Scientist: The target is a LacI family DNA-binding transcriptional regulator from an unclassified Microbacterium, possibly just one domain of it: MSGERAPTIEDVATAAHVSRSTVSRVINHDPRVSFAVWEAVTRAIQELAYIPDPSAQALARRRGAAPGAEPDAGPV

The starting binder is a nanobody, numbered sequentially along its chain: QVQLQESGGGLVQAGGSLRLSCAASGRTSSILSIAWFRQTPGKEREFVAAITMSNGITLYADSVKGRLTISRGNAKNTVSLQMNVLKPDDTAVYYCAALALGSPPGFHYWGQGTQVTVSS

Structure prediction before any mutation:
């Protein structure tokens, strides 16, 4: 693998065609996520070899620490 | 090809517990996720729970939240469904199914099912 950076949550969101917040919901086991969204996100995580970081995701959710984060693409 | 085999079904009284197991064989390295579905006669198959094999991300149907727990088993390529506080409405044939790398979306590999019967 010649990649210069590890995959990010944004890379997962792009590959799954969902928002970053939707990816975070799946990773954090949110039961309101539809099966179709769960499948798309988890497939992307596994294909990209993304390693979830629950501590960083919990902190970001608590603080909204992604100012200028792109708007959600809507429910998917 | 991937083969799936369920086990652990049986008869249990209401309020009791069962542990179902799903064992995968064949091209198991291609398996991304395993899920449980259930079906009662005259009804459509209902999603119960799913888990990713690589990192344990889970999803549960609302109808089973808090009573059923899906987990990866001790043996490689196995998944368990711990079923607690069982109700007569949980009576069904339980199927495990697999998502595989390179397949279209949706579950394309299914076990033969194991009967769970919850008596009042």

Colleague: Every structure and binding outcome here is computed, with no measurement behind it.

Scientist: The first trial puts asparagine in place of Thr52 and methionine in place of Ile57, both in the binder's CDR2. Does it bind more tightly or more loosely than the starting design?

Colleague: More loosely, by prediction. Thr52 rests against the target's Trp38 and Thr42, and Ile57 against its Val26. The variant has no reliable pose. Losing compact, branched side chains may spoil that fit, but either swap could be responsible. The start remains our working design.

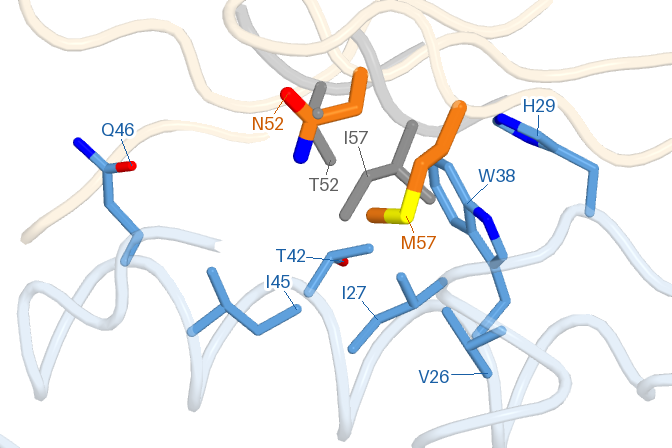
Asparagine at 52 and methionine at 57 near the target's Val26, Trp38 and Thr42, with old side chains gray, new ones orange and target residues blue. The close-ups each come from a single predicted structure, whose polar contacts are dashed; a bond that most other predictions lack is treated as absent in the text.

Scientist: Might asparagine in place of Ser33, methionine in place of Ala50 and asparagine in place of Met53 bind more poorly?

Colleague: Yes, poorer binding is expected. Ser33 in CDR1 and Ala50 in CDR2 both lie against the target's Trp38, while Met53 has no consistent contact. Larger side chains may crowd the tryptophan, though the new pose is too uncertain to tell.

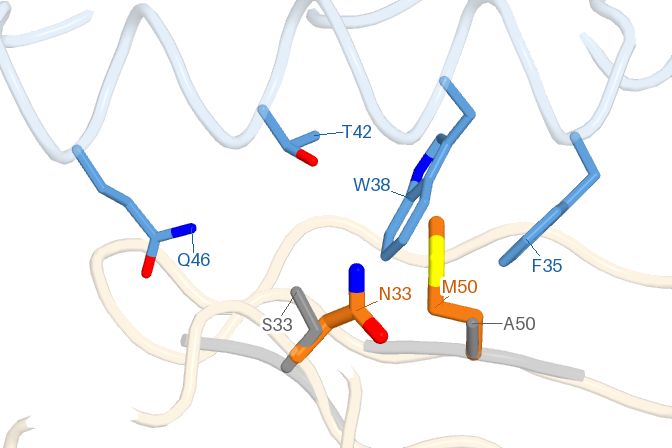
Asparagine at 33 and methionine at 50, overlaid on the earlier pose near the target's Phe35 and Trp38.

Scientist: Could tyrosine in place of Phe107, in CDR3, give a tighter hold?

Colleague: No, the predicted hold is looser, with no dependable pose. Phe107 packs against the target's Phe35. Tyrosine adds only a hydroxyl, so I infer that this aromatic contact lacks either room or a partner for a polar group.

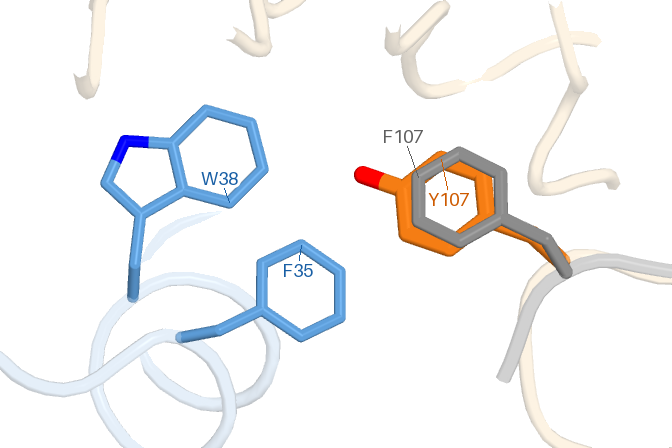
Tyrosine at 107, overlaid on the earlier pose beside the target's Phe35 and Trp38.

Scientist: Do serine in place of Thr52, isoleucine in place of Leu99 and aspartate in place of Leu101 reduce binding?

Colleague: Yes, they are predicted to reduce it. In CDR3, Leu99 touches the target's Glu39 and Leu101 its Glu47. Aspartate would bring a negative charge toward Glu47, a plausible penalty, but with three swaps and an unresolved pose I can't assign blame.

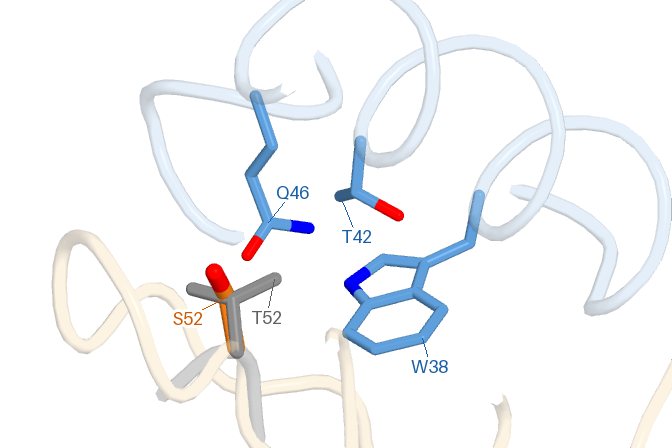
Serine at 52, overlaid on the earlier pose near the target's Trp38, Thr42 and Gln46.

Scientist: With arginine in place of Leu101 alone, is the binder a weaker or stronger partner?

Colleague: Stronger, it appears from the prediction. Leucine packs on the target's Glu47, whereas arginine only grazes Gln46 and Glu47, so close contacts don't explain the gain. A positive charge near the glutamate may help from a distance. This becomes the working design.

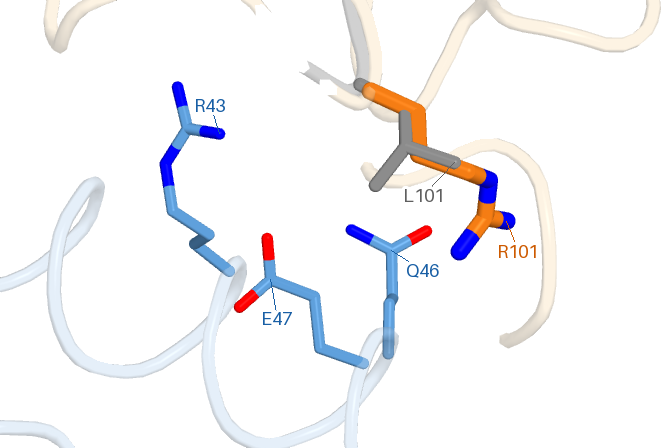
Arginine at 101 near the target's Arg43, Gln46 and Glu47.

Scientist: Does isoleucine in place of Leu59, in CDR2, bind more tightly or more loosely than that design?

Colleague: Neither; it should bind about as well. Leucine covers the target's Phe35 and Trp38, and isoleucine keeps both while also reaching Val33. This hydrophobic patch seems to accept either shape. Leu59 stays.

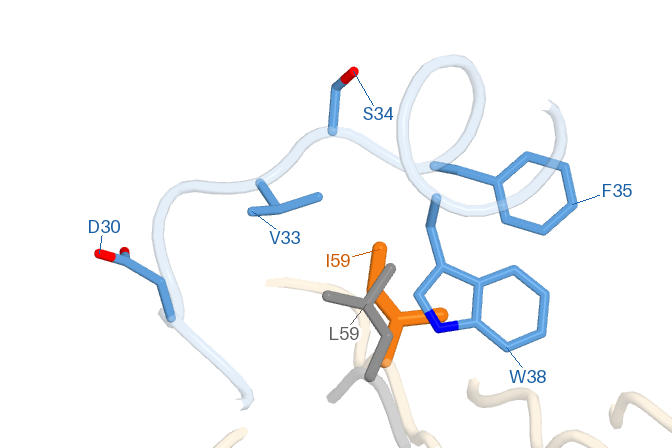
Isoleucine at 59 beside the target's Val33, Phe35 and Trp38.

Scientist: Might arginine in place of Ser33, with valine in place of Leu59, bind more poorly?

Colleague: Yes, far poorer binding is expected, and no credible pose emerges. Both original residues touch the target's Trp38. Arginine may be too long for the space serine occupies, and valine too short to cover the hydrophobic patch.

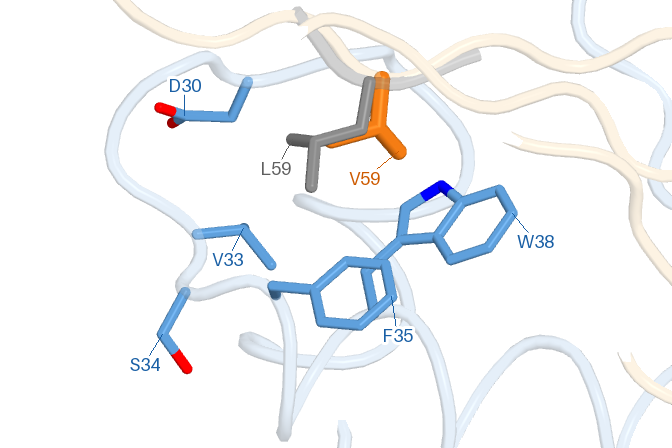
Valine at 59, overlaid on the earlier pose near the target's Val33, Phe35 and Trp38.

Scientist: Could serine in place of Thr52 and glutamate in place of Gly56 tighten the hold?

Colleague: No, the modelled hold is much looser. Thr52 here packs on the target's Trp38, Thr42 and Gln46, while Gly56, also in CDR2, just brushes His29. Serine gives up a methyl group and glutamate adds bulk and charge. Without a trustworthy pose, their effects can't be separated.

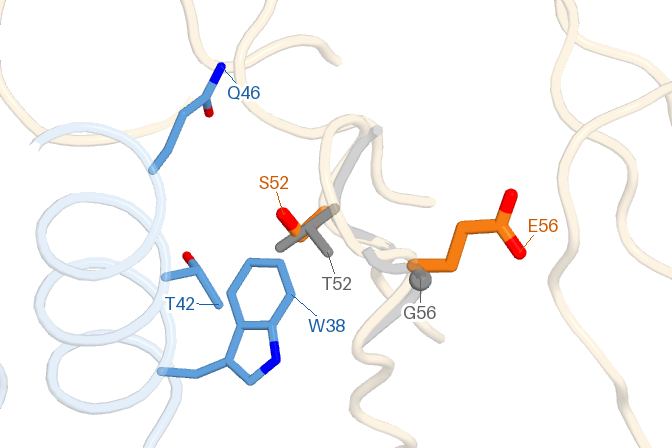
Serine at 52 and glutamate at 56, with the target's Trp38, Thr42 and Gln46.

Scientist: Does valine in place of Leu32, in CDR1, reduce binding?

Colleague: Yes, the prediction is that it does. Leu32 lies against the target's Arg43 and Gln46, and its backbone hydrogen-bonds to Gln46. The variant's placement is uncertain, but shorter valine probably can't reach as far along those long side chains.

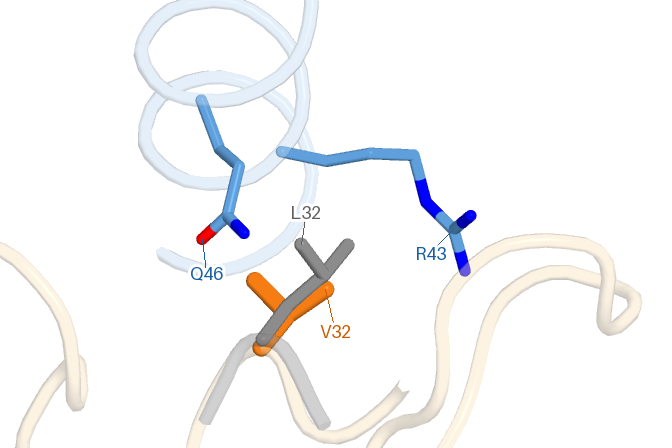
Valine at 32 near the target's Arg43 and Gln46.

Scientist: Do alanine in place of Ser54 and asparagine in place of Leu99 make a weaker or stronger partner?

Colleague: Much stronger, as modelled. Ser54 in CDR2 packs on and hydrogen-bonds to the target's Gln46; alanine keeps the packing and bonds through its backbone. Leu99 merely leans on the target's Glu39 and Arg43, whereas asparagine hydrogen-bonds to Glu39. The binder also gains a backbone bond from Ala100 to Arg43 and packing of Phe107 on Glu39.

An amide plausibly suits that charged surface better than leucine, though the swaps share the credit. Both join the working design.

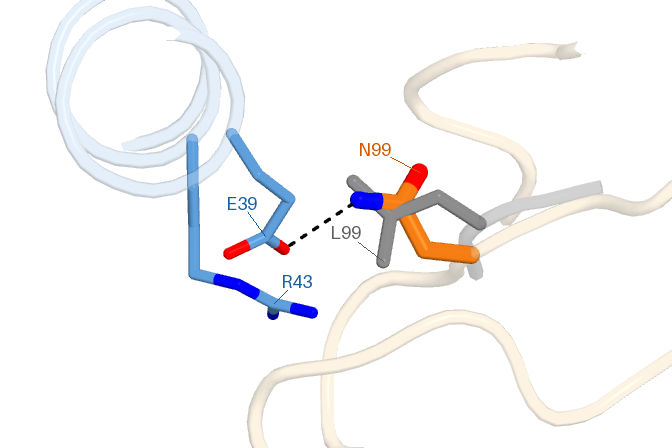
Asparagine at 99 with the target's Glu39 and Arg43.

Scientist: With alanine in place of Thr52 and threonine in place of Ala100, is binding tighter or looser?

Colleague: Far looser, the prediction says. Alanine at 52 still meets the target's Trp38 and Thr42 but loses Gln46. Threonine at 100 retains the backbone bond to its Arg43. The lost packing may matter, as may branching near the CDR3 backbone, but the contacts change little for so large a drop.

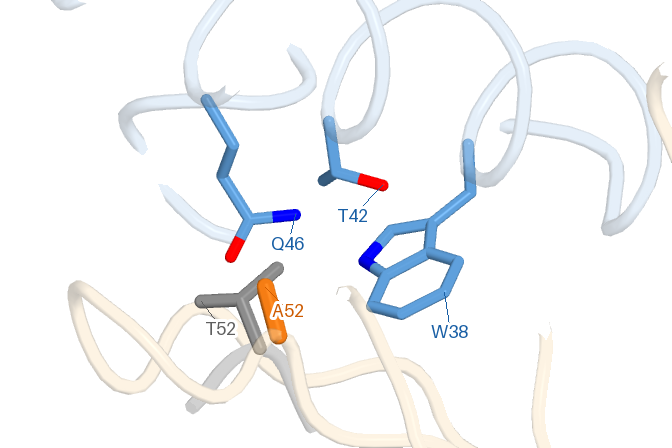
Alanine at 52 near the target's Trp38, Thr42 and Gln46.

Scientist: Might tyrosine in place of Gly56 bind more poorly?

Colleague: No; binding should be similar. Like glycine, tyrosine only skims the target's His29. The position seems peripheral enough to take a large ring without profiting from it, and Gly56 stays.

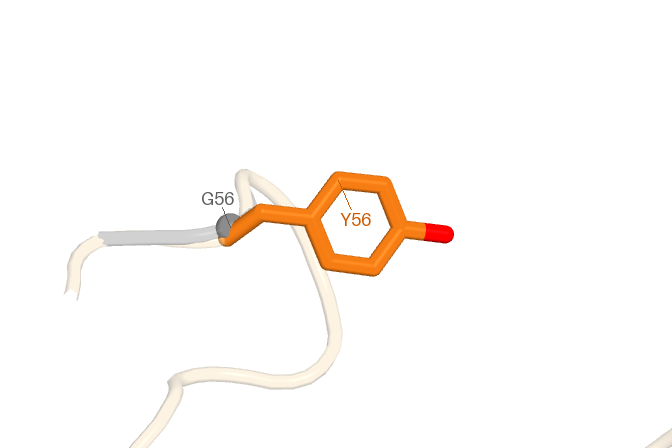
Tyrosine at 56, with no target residue close enough to draw.

Scientist: Could lysine in place of Gly106, in CDR3, give a tighter hold?

Colleague: No, a looser one is predicted. Glycine lightly touches the target's Glu39 and Arg43. Lysine keeps only a faint contact with Arg43, although the binder's Ile57 gains packing on Trp38. The loop may need glycine's flexibility, or lysine may be repelled by Arg43.

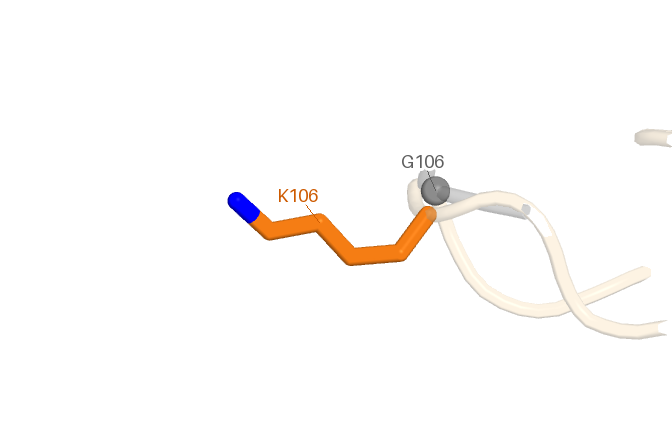
Lysine at 106, with the old binder overlaid on the new pose and no target residue close enough to draw.

Scientist: Does lysine in place of Ser33 reduce binding?

Colleague: Yes, sharply in the prediction, and no convincing pose remains. This swap isolates the position beside the target's Trp38. Together with the asparagine and arginine variants, it suggests that only a small side chain fits there.

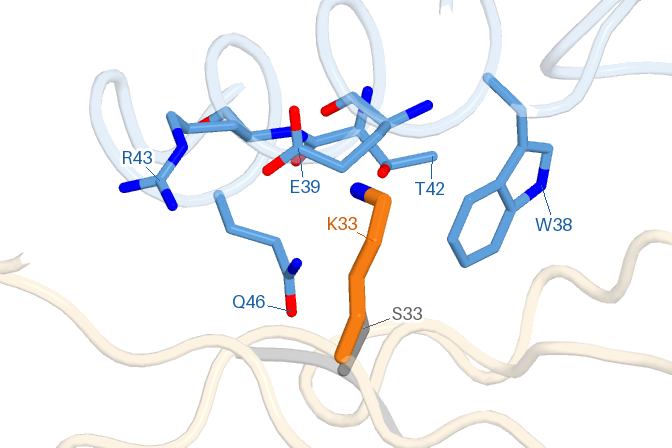
Lysine at 33, overlaid on the earlier pose near the target's Trp38, Glu39 and Thr42.

Scientist: Do arginine in place of Thr52 and tyrosine in place of Ala100 make a weaker or stronger partner?

Colleague: A far weaker one, by prediction. Thr52 nestles against the target's Trp38, Thr42 and Gln46, and Ala100's backbone bonds to its Arg43. Either bulky replacement could push the binder off that helix, though the pose is too doubtful to show it.

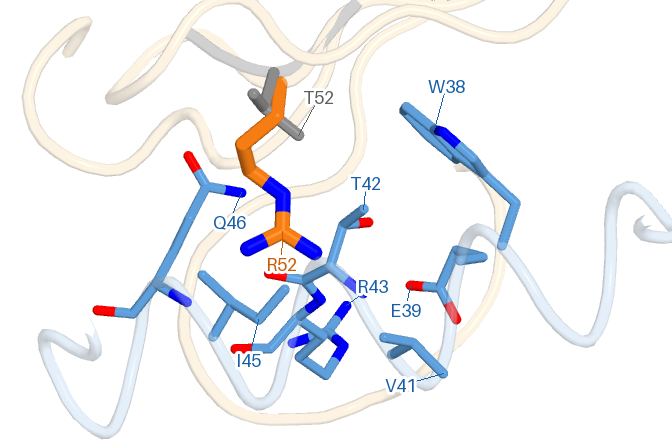
Arginine at 52, overlaid on the earlier pose among the target's Trp38, Thr42 and Gln46.

Scientist: Do tryptophan in place of Ala50 and phenylalanine in place of Ile57 tighten or loosen binding?

Colleague: They are predicted to loosen it greatly, leaving no settled pose. Ala50 contacts the target's Trp38, and Ile57 its Val26 and Thr42. The new rings offer more hydrophobic surface, but these spots probably lack room for one or both.

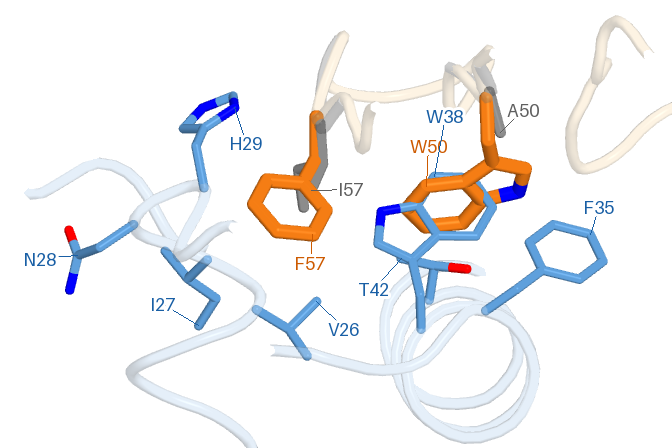
Tryptophan at 50 and phenylalanine at 57, overlaid on the earlier pose near the target's Val26, Trp38 and Thr42.

Scientist: Might isoleucine in place of Asn99 and lysine in place of Pro105, both in CDR3, bind more poorly?

Colleague: Yes, poorer binding is expected. Isoleucine touches the target's Glu39 but cannot make asparagine's hydrogen bond. Lysine, like proline, hardly meets Glu39 or Arg43. The binder's Phe107 also loses Glu39, and its framework Phe37 loses the target's Phe35. This fits a preference for a hydrogen-bond donor at 99, though removing proline could also unsettle the loop.

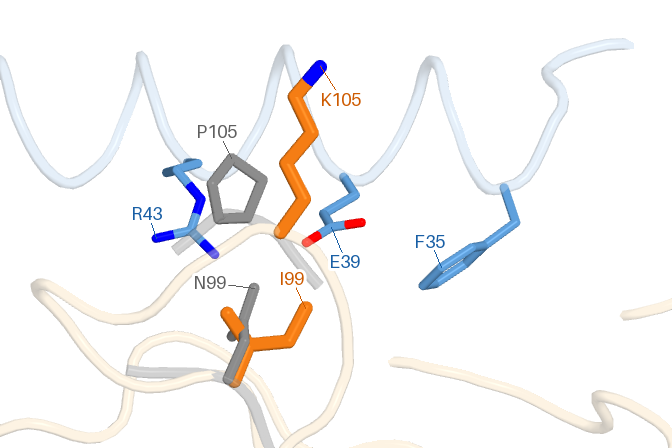
Isoleucine at 99 and lysine at 105, with the target's Phe35, Glu39 and Arg43.

Scientist: Could arginine in place of Ile51, leucine in place of Ala100 and arginine in place of Pro104 tighten the hold?

Colleague: Yes, the computed hold is tighter. Position 51 in CDR2 stays marginal to the target's Trp38, and Leu100 keeps the backbone bond to its Arg43. Pro104 scarcely reaches Arg43, but Arg104 bonds to it through the backbone. The binder's Ser103 now bonds to Arg43 too, Gly102's backbone bonds to Glu47, and Ile57 packs on Trp38, while framework Lys65 loses the target's Pro31.

Replacing proline may let CDR3 settle along the helix, though no swap is isolated. All three enter the working design.

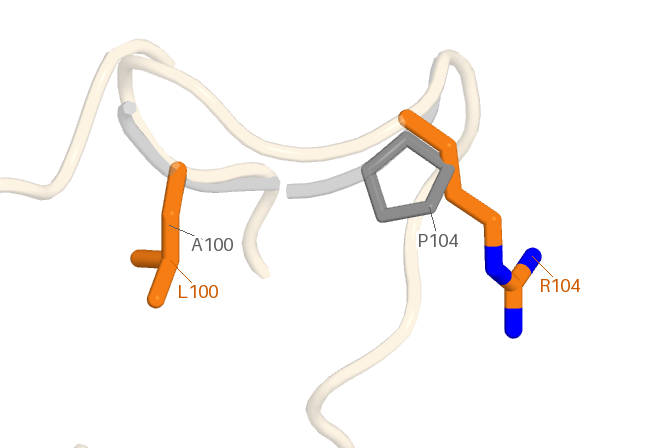
Leucine at 100 and arginine at 104, with no target residue close enough to draw.

Scientist: Do serine in place of Thr52, alanine in place of Gly56 and tyrosine in place of Arg101 reduce binding?

Colleague: No, predicted binding holds. Serine keeps the target's Thr42 but loses Trp38 and Gln46, and position 56 still only brushes His29. Tyrosine packs on Glu47 but lacks the bond Arg101 now makes to the backbone of Gln46. New contacts may compensate: the binder's Met53 backbone bonds to Gln46, Asn55 meets Pro52, and Leu59 meets Pro31. So serine at 52 is tolerable in this setting, but none of these swaps is kept.

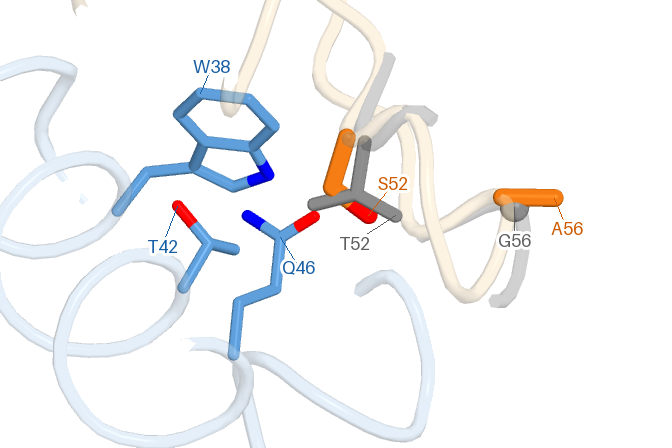
Serine at 52 and alanine at 56, with the target's Trp38, Thr42 and Gln46.

Scientist: Which design comes out best overall?

Colleague: The one carrying Arg51, Ala54, Asn99, Leu100, Arg101 and Arg104. It is predicted to bind far better than the start, with moderate confidence in its interface. Its sequence is: QVQLQESGGGLVQAGGSLRLSCAASGRTSSILSIAWFRQTPGKEREFVAARTMANGITLYADSVKGRLTISRGNAKNTVSLQMNVLKPDDTAVYYCAANLRGSRPGFHYWGQGTQVTVSS

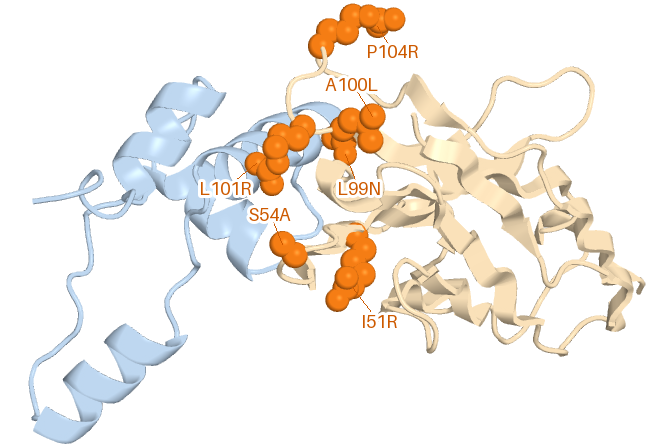
The final complex, with the target pale blue, the binder pale orange and side chains that differ from the start as orange spheres.

Scientist: What does this target want from a binder?

Colleague: The predictions favor a close fit around the target's Phe35 and Trp38. That means small binder residues at 33 and 50, threonine or sometimes serine at 52, isoleucine at 57, leucine or isoleucine at 59, and phenylalanines at 37, 47 and 107. Beside this patch, the binder's Thr58 hydrogen-bonds to the target's His29.

Along the target's Glu39, Arg43, Gln46 and Glu47, they favor leucine at binder position 32, asparagine at 99, and arginine over leucine at 101. Much of the hydrogen bonding here comes from the binder's backbone, at 32, 54, 100, 102 to 104 and 106, so loop shape probably matters as much as side chains.

They disfavor a long side chain at 33, valine at 32, tyrosine at 107 and lysine at 106. Bulk at 50, 52 or 57 and acidic residues at 56 or 101 also look unfavorable, though that evidence comes only from combined swaps.